# Designing a nanobody against a bacterial winged helix protein

The site on this bacterial winged helix DNA-binding domain-containing protein poses a mixed chemical problem. It spreads across helices, strands and loops, where exposed backbone groups and charged side chains lie beside nonpolar ones. A binder has to cover the nonpolar surface while finding partners for the polar groups it takes out of water.

Target sequence: MSNKEDIQFDYKELDDVIHARIRLAIMTILLTRGQTDFKTLKLKTNTTDGNLSTHLRKLENAKYIIVEKSFLNRKPITIYFVSDIGKKAYAIYLKRLEDLVSLNI

Starting nanobody (VHH): EVQLVESGGGLVQPGGSLRLSCTASGMTLSKNLVGWYRQAPGNQRELAATILGSGNIYYADSVKGRFTISRDKNTVYLQMNSLKPEDTAVYYCHLRVFRDTGGYTEYWGQGTQVTVSS

All structures and binding effects described here come from structure prediction, not from laboratory measurement. Residues are numbered sequentially along each chain, without an antibody numbering scheme. Mutated residues belong to the nanobody, and the residues they contact belong to the target. Each variant is made from, and compared with, the working design, meaning the best one so far.

## Ser54→Gly

Ser54, in CDR2, packs against target Thr36 while its backbone hydrogen-bonds to Arg33 and Gln35. Predicted affinity increases with glycine, and this variant becomes the working design.

Both backbone bonds survive, and only the Thr36 packing goes. Glycine may let the loop settle more comfortably against the target's backbone.

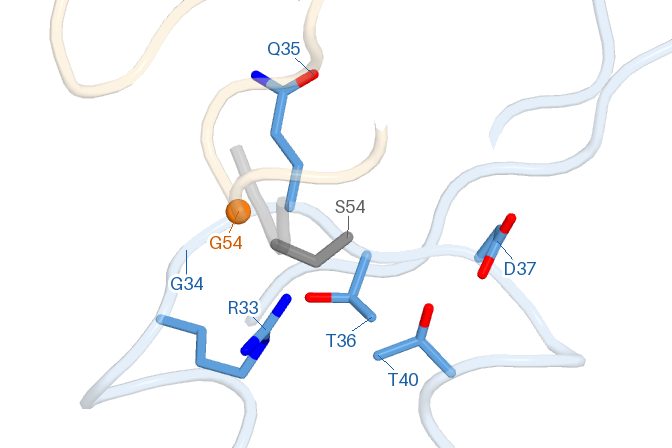
Ser54→Gly near target Arg33, Gln35 and Thr36, with the old side chain gray, the new residue orange and target residues blue. Dashes in these pictures mark polar contacts in a single prediction; the description keeps to bonds found in a majority of the models.

## Asn56→Gly + Phe98→Tyr + Asp100→Arg

Asn56 in CDR2 hydrogen-bonds to target Asp37 and Thr40. In CDR3, Phe98 packs on Gln35, Glu68, Ile79 and Phe81, while Asp100 lies against Ser83 and the like-charged Asp84. Computed binding goes up, and all three mutations are carried forward.

Gly56 reaches Thr40 through its backbone. Tyr98 retains the ring's packing and adds a hydrogen bond to Ser70. Arg100 forms a salt bridge with Asp84, packs on Phe81 and bonds to the Val82 backbone. Both the added hydroxyl and the charge reversal plausibly contribute, though neither is tested alone.

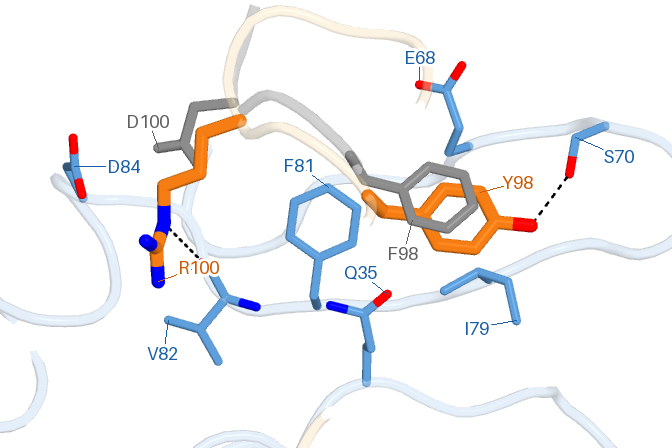
Phe98→Tyr and Asp100→Arg with target Ser70, Phe81, Val82 and Asp84.

## Leu52→Met + Gly102→Asn

Leu52 in CDR2 rests on target Thr36, Asp37 and Ile79, and Gly102 in CDR3 only grazes Glu68. The pair is expected to hurt badly and is not kept.

The new residues make much the same contacts as the old, but the salt bridge from binder Arg100 to target Asp84 disappears. The local contacts do not show which mutation is responsible.

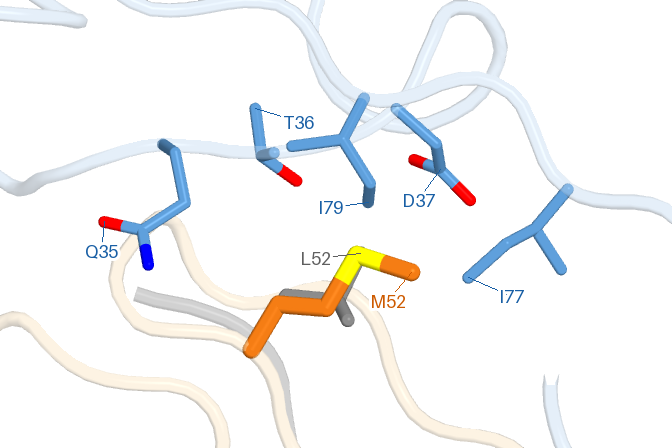
Leu52→Met beside target Thr36, Asp37 and Ile79.

## Gly54→Ile + Gly103→Ala

Gly54 pairs its backbone with that of target Gln35, and Gly103 in CDR3 makes a backbone hydrogen bond to Glu68. Predicted affinity decreases sharply, so both glycines stay.

Ile54 gains packing on Arg33, Gly34, Thr36 and Lys44, but neighboring binder Gly53 loses its bond to Gln35, and Ala103 has no stable contact. The added side chains may displace backbone that needs to lie close to the target.

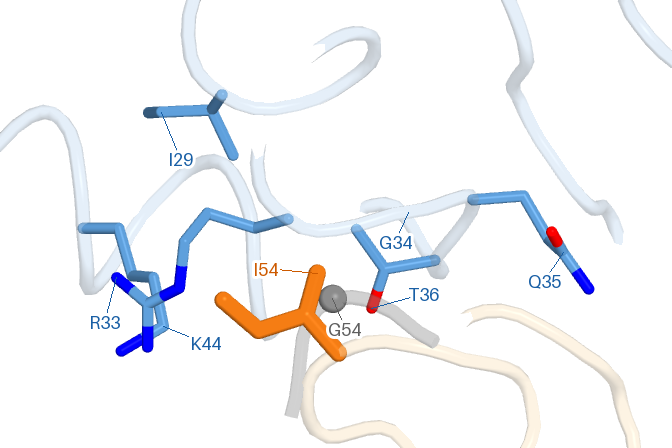
Gly54→Ile among target Arg33, Gly34, Thr36 and Lys44.

## Leu52→Phe + Gly54→Ser

These mutations replace the leucine on target Thr36, Asp37 and Ile79 and the glycine bonded to Gln35. Computed binding goes down a long way, and the working design is unchanged.

Phe52 covers the same residues, and Ser54 adds contacts with Arg33 and Thr36, so the contacts offer little explanation. Restoring serine undoes the earlier gain at 54, which may account for part of the loss.

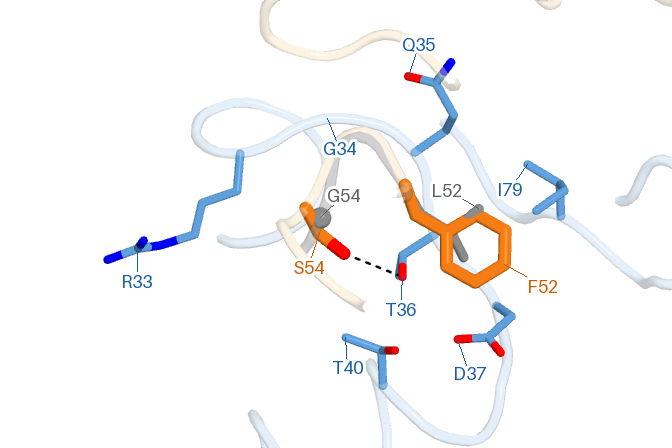
Leu52→Phe and Gly54→Ser near target Arg33, Thr36, Asp37 and Ile79.

## Lys31→Tyr + Arg100→Val

Lys31 in CDR1 hydrogen-bonds to the backbone of target Leu31 and packs on Gly34. Arg100 contacts Phe81, Val82 and Asp84. Predicted affinity is about the same, and neither mutation is adopted.

Tyr31 lies along Thr32, Arg33 and Gly34 and pairs its backbone with Gln35, while Val100 packs on Ile66 and Phe81. These gains may offset the lost polar contacts, including the salt bridge.

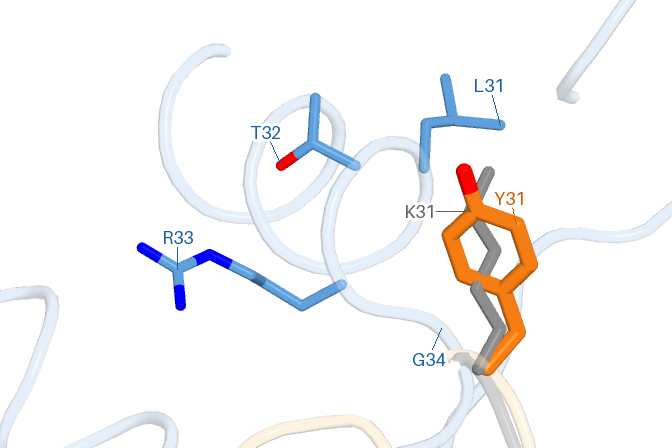
Lys31→Tyr alongside target Leu31, Thr32, Arg33 and Gly34.

## Tyr58→Phe

Tyr58 in CDR2 hydrogen-bonds to target Asp37 and packs on it and Ile77. Removing the hydroxyl leaves computed binding essentially level, and tyrosine stays.

Phe58 touches only Ile77. The bond to Asp37 seems to be worth little, perhaps because water can replace it.

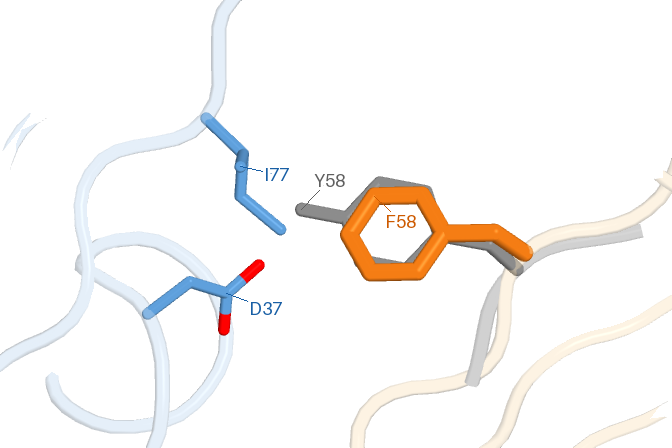
Tyr58→Phe next to target Asp37 and Ile77.

## Gly54→Asp

Gly54 meets the target through its backbone bond to Gln35. Aspartate here is expected to hurt considerably and is rejected.

Asp54 keeps that bond and adds others to Arg33 and Thr40, but it sits close to the negative Asp37, and binder Leu52 loses its packing on Thr36 and Ile79. Charge repulsion probably compounds the cost of placing a side chain here.

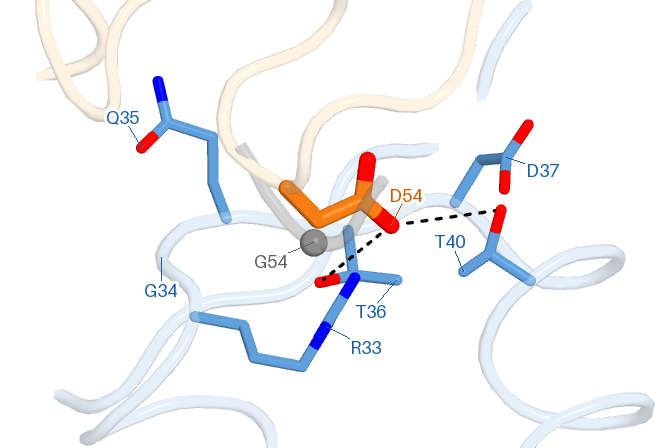
Gly54→Asp near target Gln35, Asp37 and Thr40.

## Asn32→Ile + Tyr58→Glu

Asn32 in CDR1 brushes target Gln35, and Tyr58 contacts Asp37 and Ile77. Predicted affinity increases, and both mutations enter the working design.

Neither new residue does much directly: Ile32 has no lasting contact, and Glu58 only skims Lys75. Nearby, binder Lys31, Gly53 and Gly54 gain backbone bonds to target Gln35, Thr36 and Arg33 respectively, although Gly54 releases Gln35 and some packing on Leu72 and Ile79 is lost. The benefit may come from reseating the loops, and it cannot be assigned to either mutation.

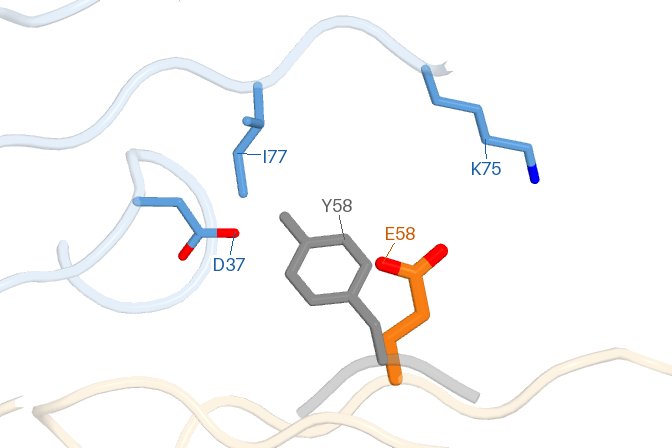
Tyr58→Glu with target Asp37, Lys75 and Ile77.

## Val97→Ser + Arg100→Tyr + Tyr104→Ser

In CDR3, Val97 lightly touches target Gln35 and Tyr104 packs on Ser70. Arg100 now spans Ile66 and Phe81 through Asp84. With all three replaced, computed binding goes down steeply, and the variant is set aside.

Ser97 remains marginal, Ser104 loses steady contact, and Tyr100 holds only Ile66 and Ser83. Giving up the salt bridge and an aromatic contact together likely weakens this loop's hold.

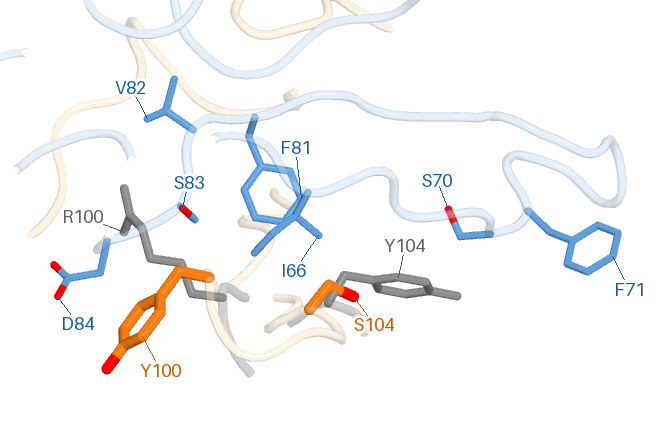
Arg100→Tyr and Tyr104→Ser near target Ile66, Ser70, Ser83 and Asp84.

## Leu52→Asn

Leu52 packs on target Thr36 and Asp37 in the current working design. Predicted affinity decreases greatly with asparagine, so leucine stays.

The complex can no longer be modelled with confidence. Asparagine is close to leucine in size but polar, which suggests that this position needs nonpolar surface.

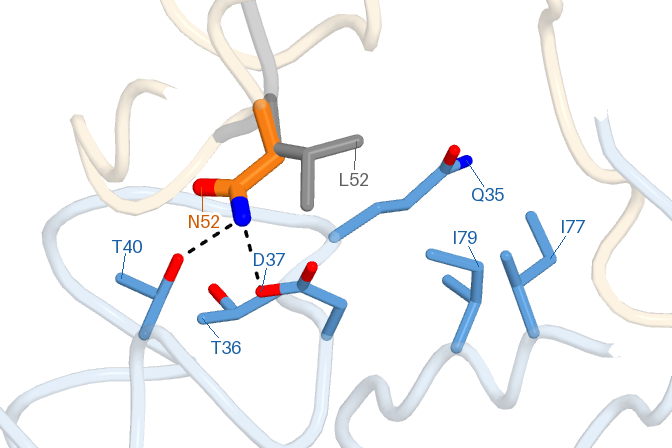
Leu52→Asn near target Thr36, Asp37 and Ile79.

## Leu52→Thr + Arg96→His

Leu52 sits on target Thr36 and Asp37, while Arg96 in CDR3 hydrogen-bonds to Ser70 and the Phe71 backbone. This combination is expected to hurt substantially and is dropped.

Both replacements make only glancing contacts, and binder Gly53 and Gly54 lose their bonds to target Thr36 and Arg33. The shorter side chains probably fail to reach their partners.

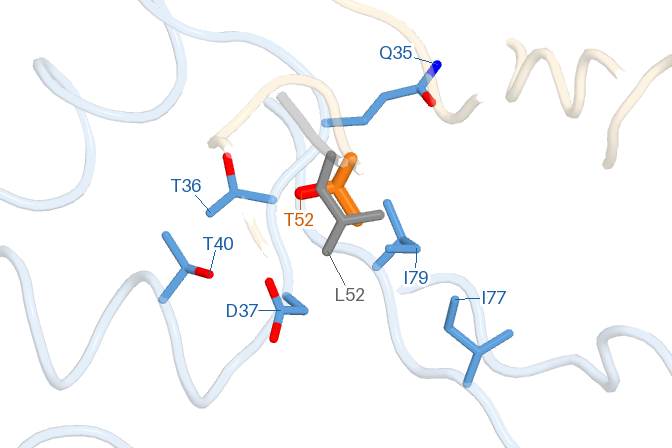
Leu52→Thr facing target Gln35, Thr36, Asp37 and Ile79.

## Gly54→Arg + Arg100→Leu

The Gly54 backbone now bonds to target Arg33 and Lys44, and Arg100 holds its salt bridge to Asp84. Computed binding goes down heavily, leaving the working design as it is.

No reliable pose emerges. Since valine at 100 was tolerated in another pairing, suspicion falls more on the bulky, positive Arg54, though this remains an inference.

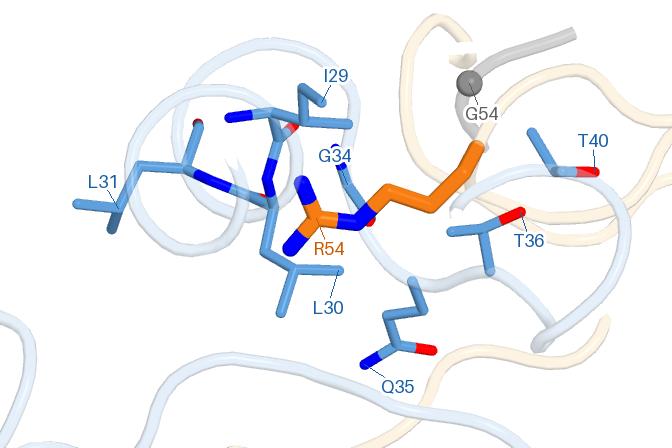
Gly54→Arg laid onto the earlier design's pose, near target Gly34, Gln35 and Thr36.

## Leu33→Met + Leu52→Ile + Gly54→Ser

Binder Leu33, in CDR1, packs on target Leu72. Leu52 covers Thr36 and Asp37, and Gly54 bonds to Arg33 and Lys44. Predicted affinity decreases markedly, and none of the three is retained.

Met33 extends to Ile79, Ile52 shifts toward Ile77, and Ser54 merely packs on Arg33. Binder Lys31 and Gly53 both lose backbone bonds to Gln35. The extra packing apparently cannot repay the disrupted backbone pairing.

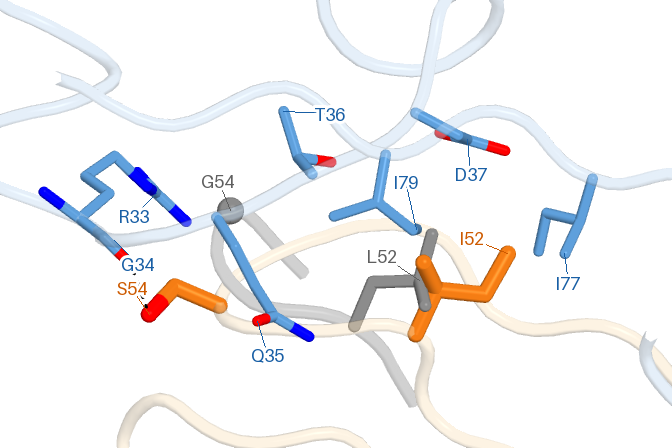
Leu52→Ile and Gly54→Ser near target Arg33, Gln35, Asp37 and Ile77.

## Glu58→Phe + Val97→Asp + Tyr98→Phe

Glu58 and Val97 have only faint contacts, with target Lys75 and Gln35 respectively. Tyr98 packs on Gln35, Glu68, Ile79 and Phe81 and bonds to Gln35 and Ser70. A large decrease in predicted affinity rules the variant out.

Its pose is too uncertain to interpret. Phenylalanine appeared at both 58 and 98 in earlier designs, so the new charge at 97 is a plausible culprit, but it is not isolated.

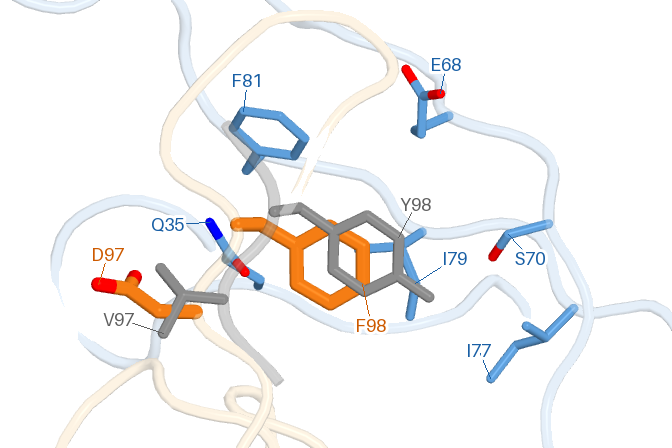
Val97→Asp and Tyr98→Phe laid onto the earlier design's pose, near target Gln35, Glu68, Ser70 and Phe81.

## Leu52→Phe + Gly56→Asn

Leu52 lies against target Thr36 and Asp37, and Gly56 hardly reaches Thr40. Computed binding holds roughly steady, and the working design stands.

Phe52 packs on Asp37, Leu72 and Ile79, and Asn56 hydrogen-bonds to Asp37. These contacts may balance the backbone bonds lost from binder Gly53 and Gly54. Position 52 can evidently accommodate a ring, at least in this setting.

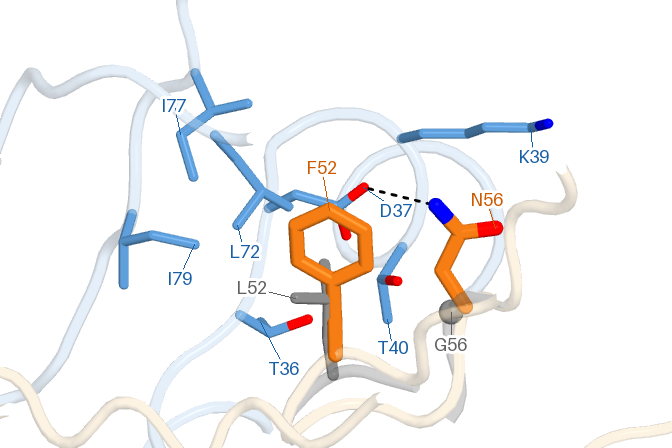
Leu52→Phe and Gly56→Asn with target Asp37, Thr40, Leu72 and Ile79.

## Lys31→Tyr + Gly53→Thr

Binder Lys31 runs along target Leu31 through Gln35, and Gly53 in CDR2 makes backbone bonds to Gln35 and Thr36. The two mutations are expected to hurt severely and are discarded.

Tyr31 ends up on Phe81, Thr53 only packs on Gly34, and binder Tyr98 leaves Gln35, pointing to a shifted pose. Tyr31 was tolerated in an earlier pairing, so crowding by the branched Thr53 is the likelier cause.

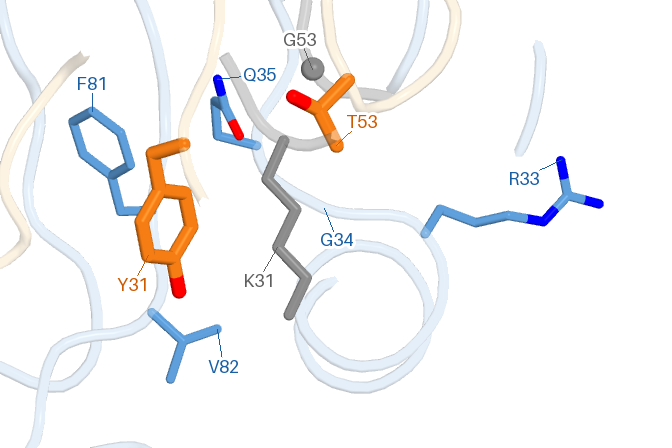
Lys31→Tyr and Gly53→Thr, with the old binder laid onto the new pose, near target Gly34, Gln35 and Phe81.

## Ile32→Asn + Leu33→Met + Arg100→Tyr

Ile32 has no persistent contact, Leu33 touches target Leu72, and Arg100 engages Ile66 and Phe81 through Asp84. Computed binding goes down, and the variant is not taken forward.

Asn32 grazes Gln35 and Met33 adds Ile79, but Tyr100 only rests on Asp84. The reduced contact at 100 may explain the decline, as may undoing the earlier mutation at 32.

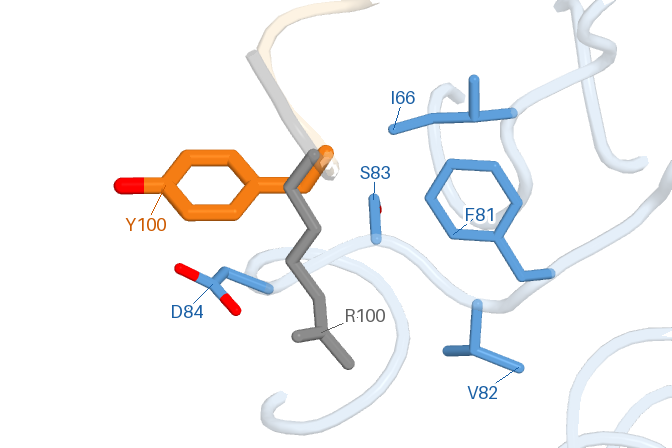
Arg100→Tyr beside target Ile66, Phe81 and Asp84.

## Gly103→Thr

Gly103 hydrogen-bonds through its backbone to target Glu68. Predicted affinity decreases drastically with threonine, and glycine is kept.

Thr103 scarcely contacts Glu68, and binder Lys31 loses its hold on target Leu31, Gly34 and Gln35. Alanine here also lost the Glu68 bond, suggesting that a side chain disturbs the CDR3 backbone, with effects that spread across the interface.

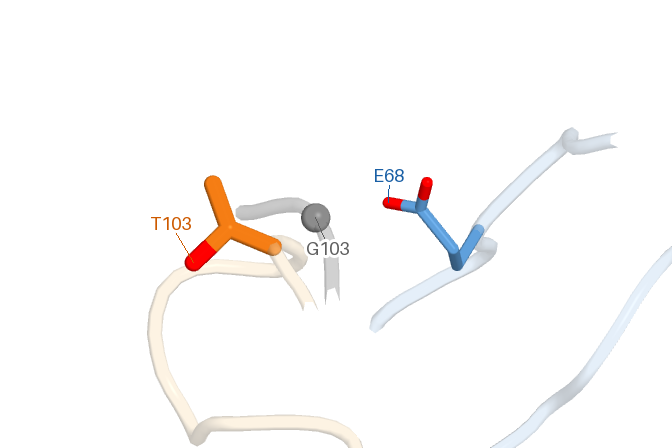
Gly103→Thr next to target Glu68.

## The resulting design

The best design overall carries Asn32→Ile + Ser54→Gly + Asn56→Gly + Tyr58→Glu + Phe98→Tyr + Asp100→Arg. Its predicted affinity is far higher than that of the starting nanobody, and its interface is modelled with confidence.

Final sequence: EVQLVESGGGLVQPGGSLRLSCTASGMTLSKILVGWYRQAPGNQRELAATILGGGGIEYADSVKGRFTISRDKNTVYLQMNSLKPEDTAVYYCHLRVYRRTGGYTEYWGQGTQVTVSS

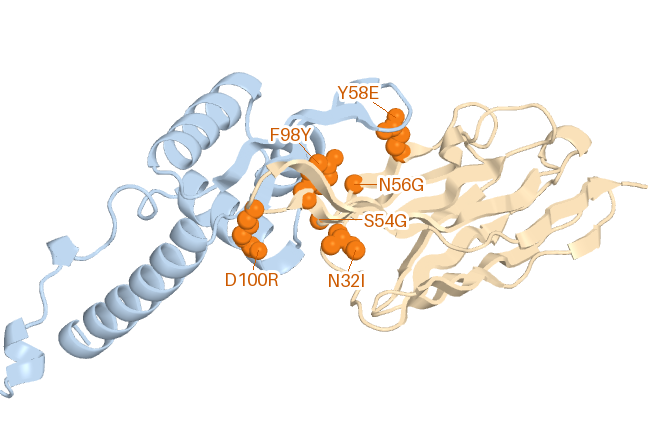
The final complex, with the target pale blue, the binder pale orange and side chains that differ from the start as orange spheres.

## What this target wants from a binder

The predictions favor close backbone contact with the target stretch from Arg33 to Thr36, supplied by binder Lys31, Gly53 and Gly54. Glycine is preferred at 54 and, on weaker evidence, at 53. It is also preferred at 103, where the backbone meets target Glu68.

Among binder side chains, the predictions favor a sizable nonpolar one at 52, with leucine the safest choice, and tyrosine at 98 over target Ile79 and Phe81. Arginine at 96 reaches Ser70 and Phe71. Arginine at 100 complements Asp84, although valine is tolerated there alongside Tyr31. Position 58 does not appear to need a ring or a bond to Asp37.

The changes to avoid are side chains at those three glycines, small or polar residues at 52, and probably negative charge directly against target Asp37 or Asp84. Added contacts are not expected to help when they cost the backbone pairing.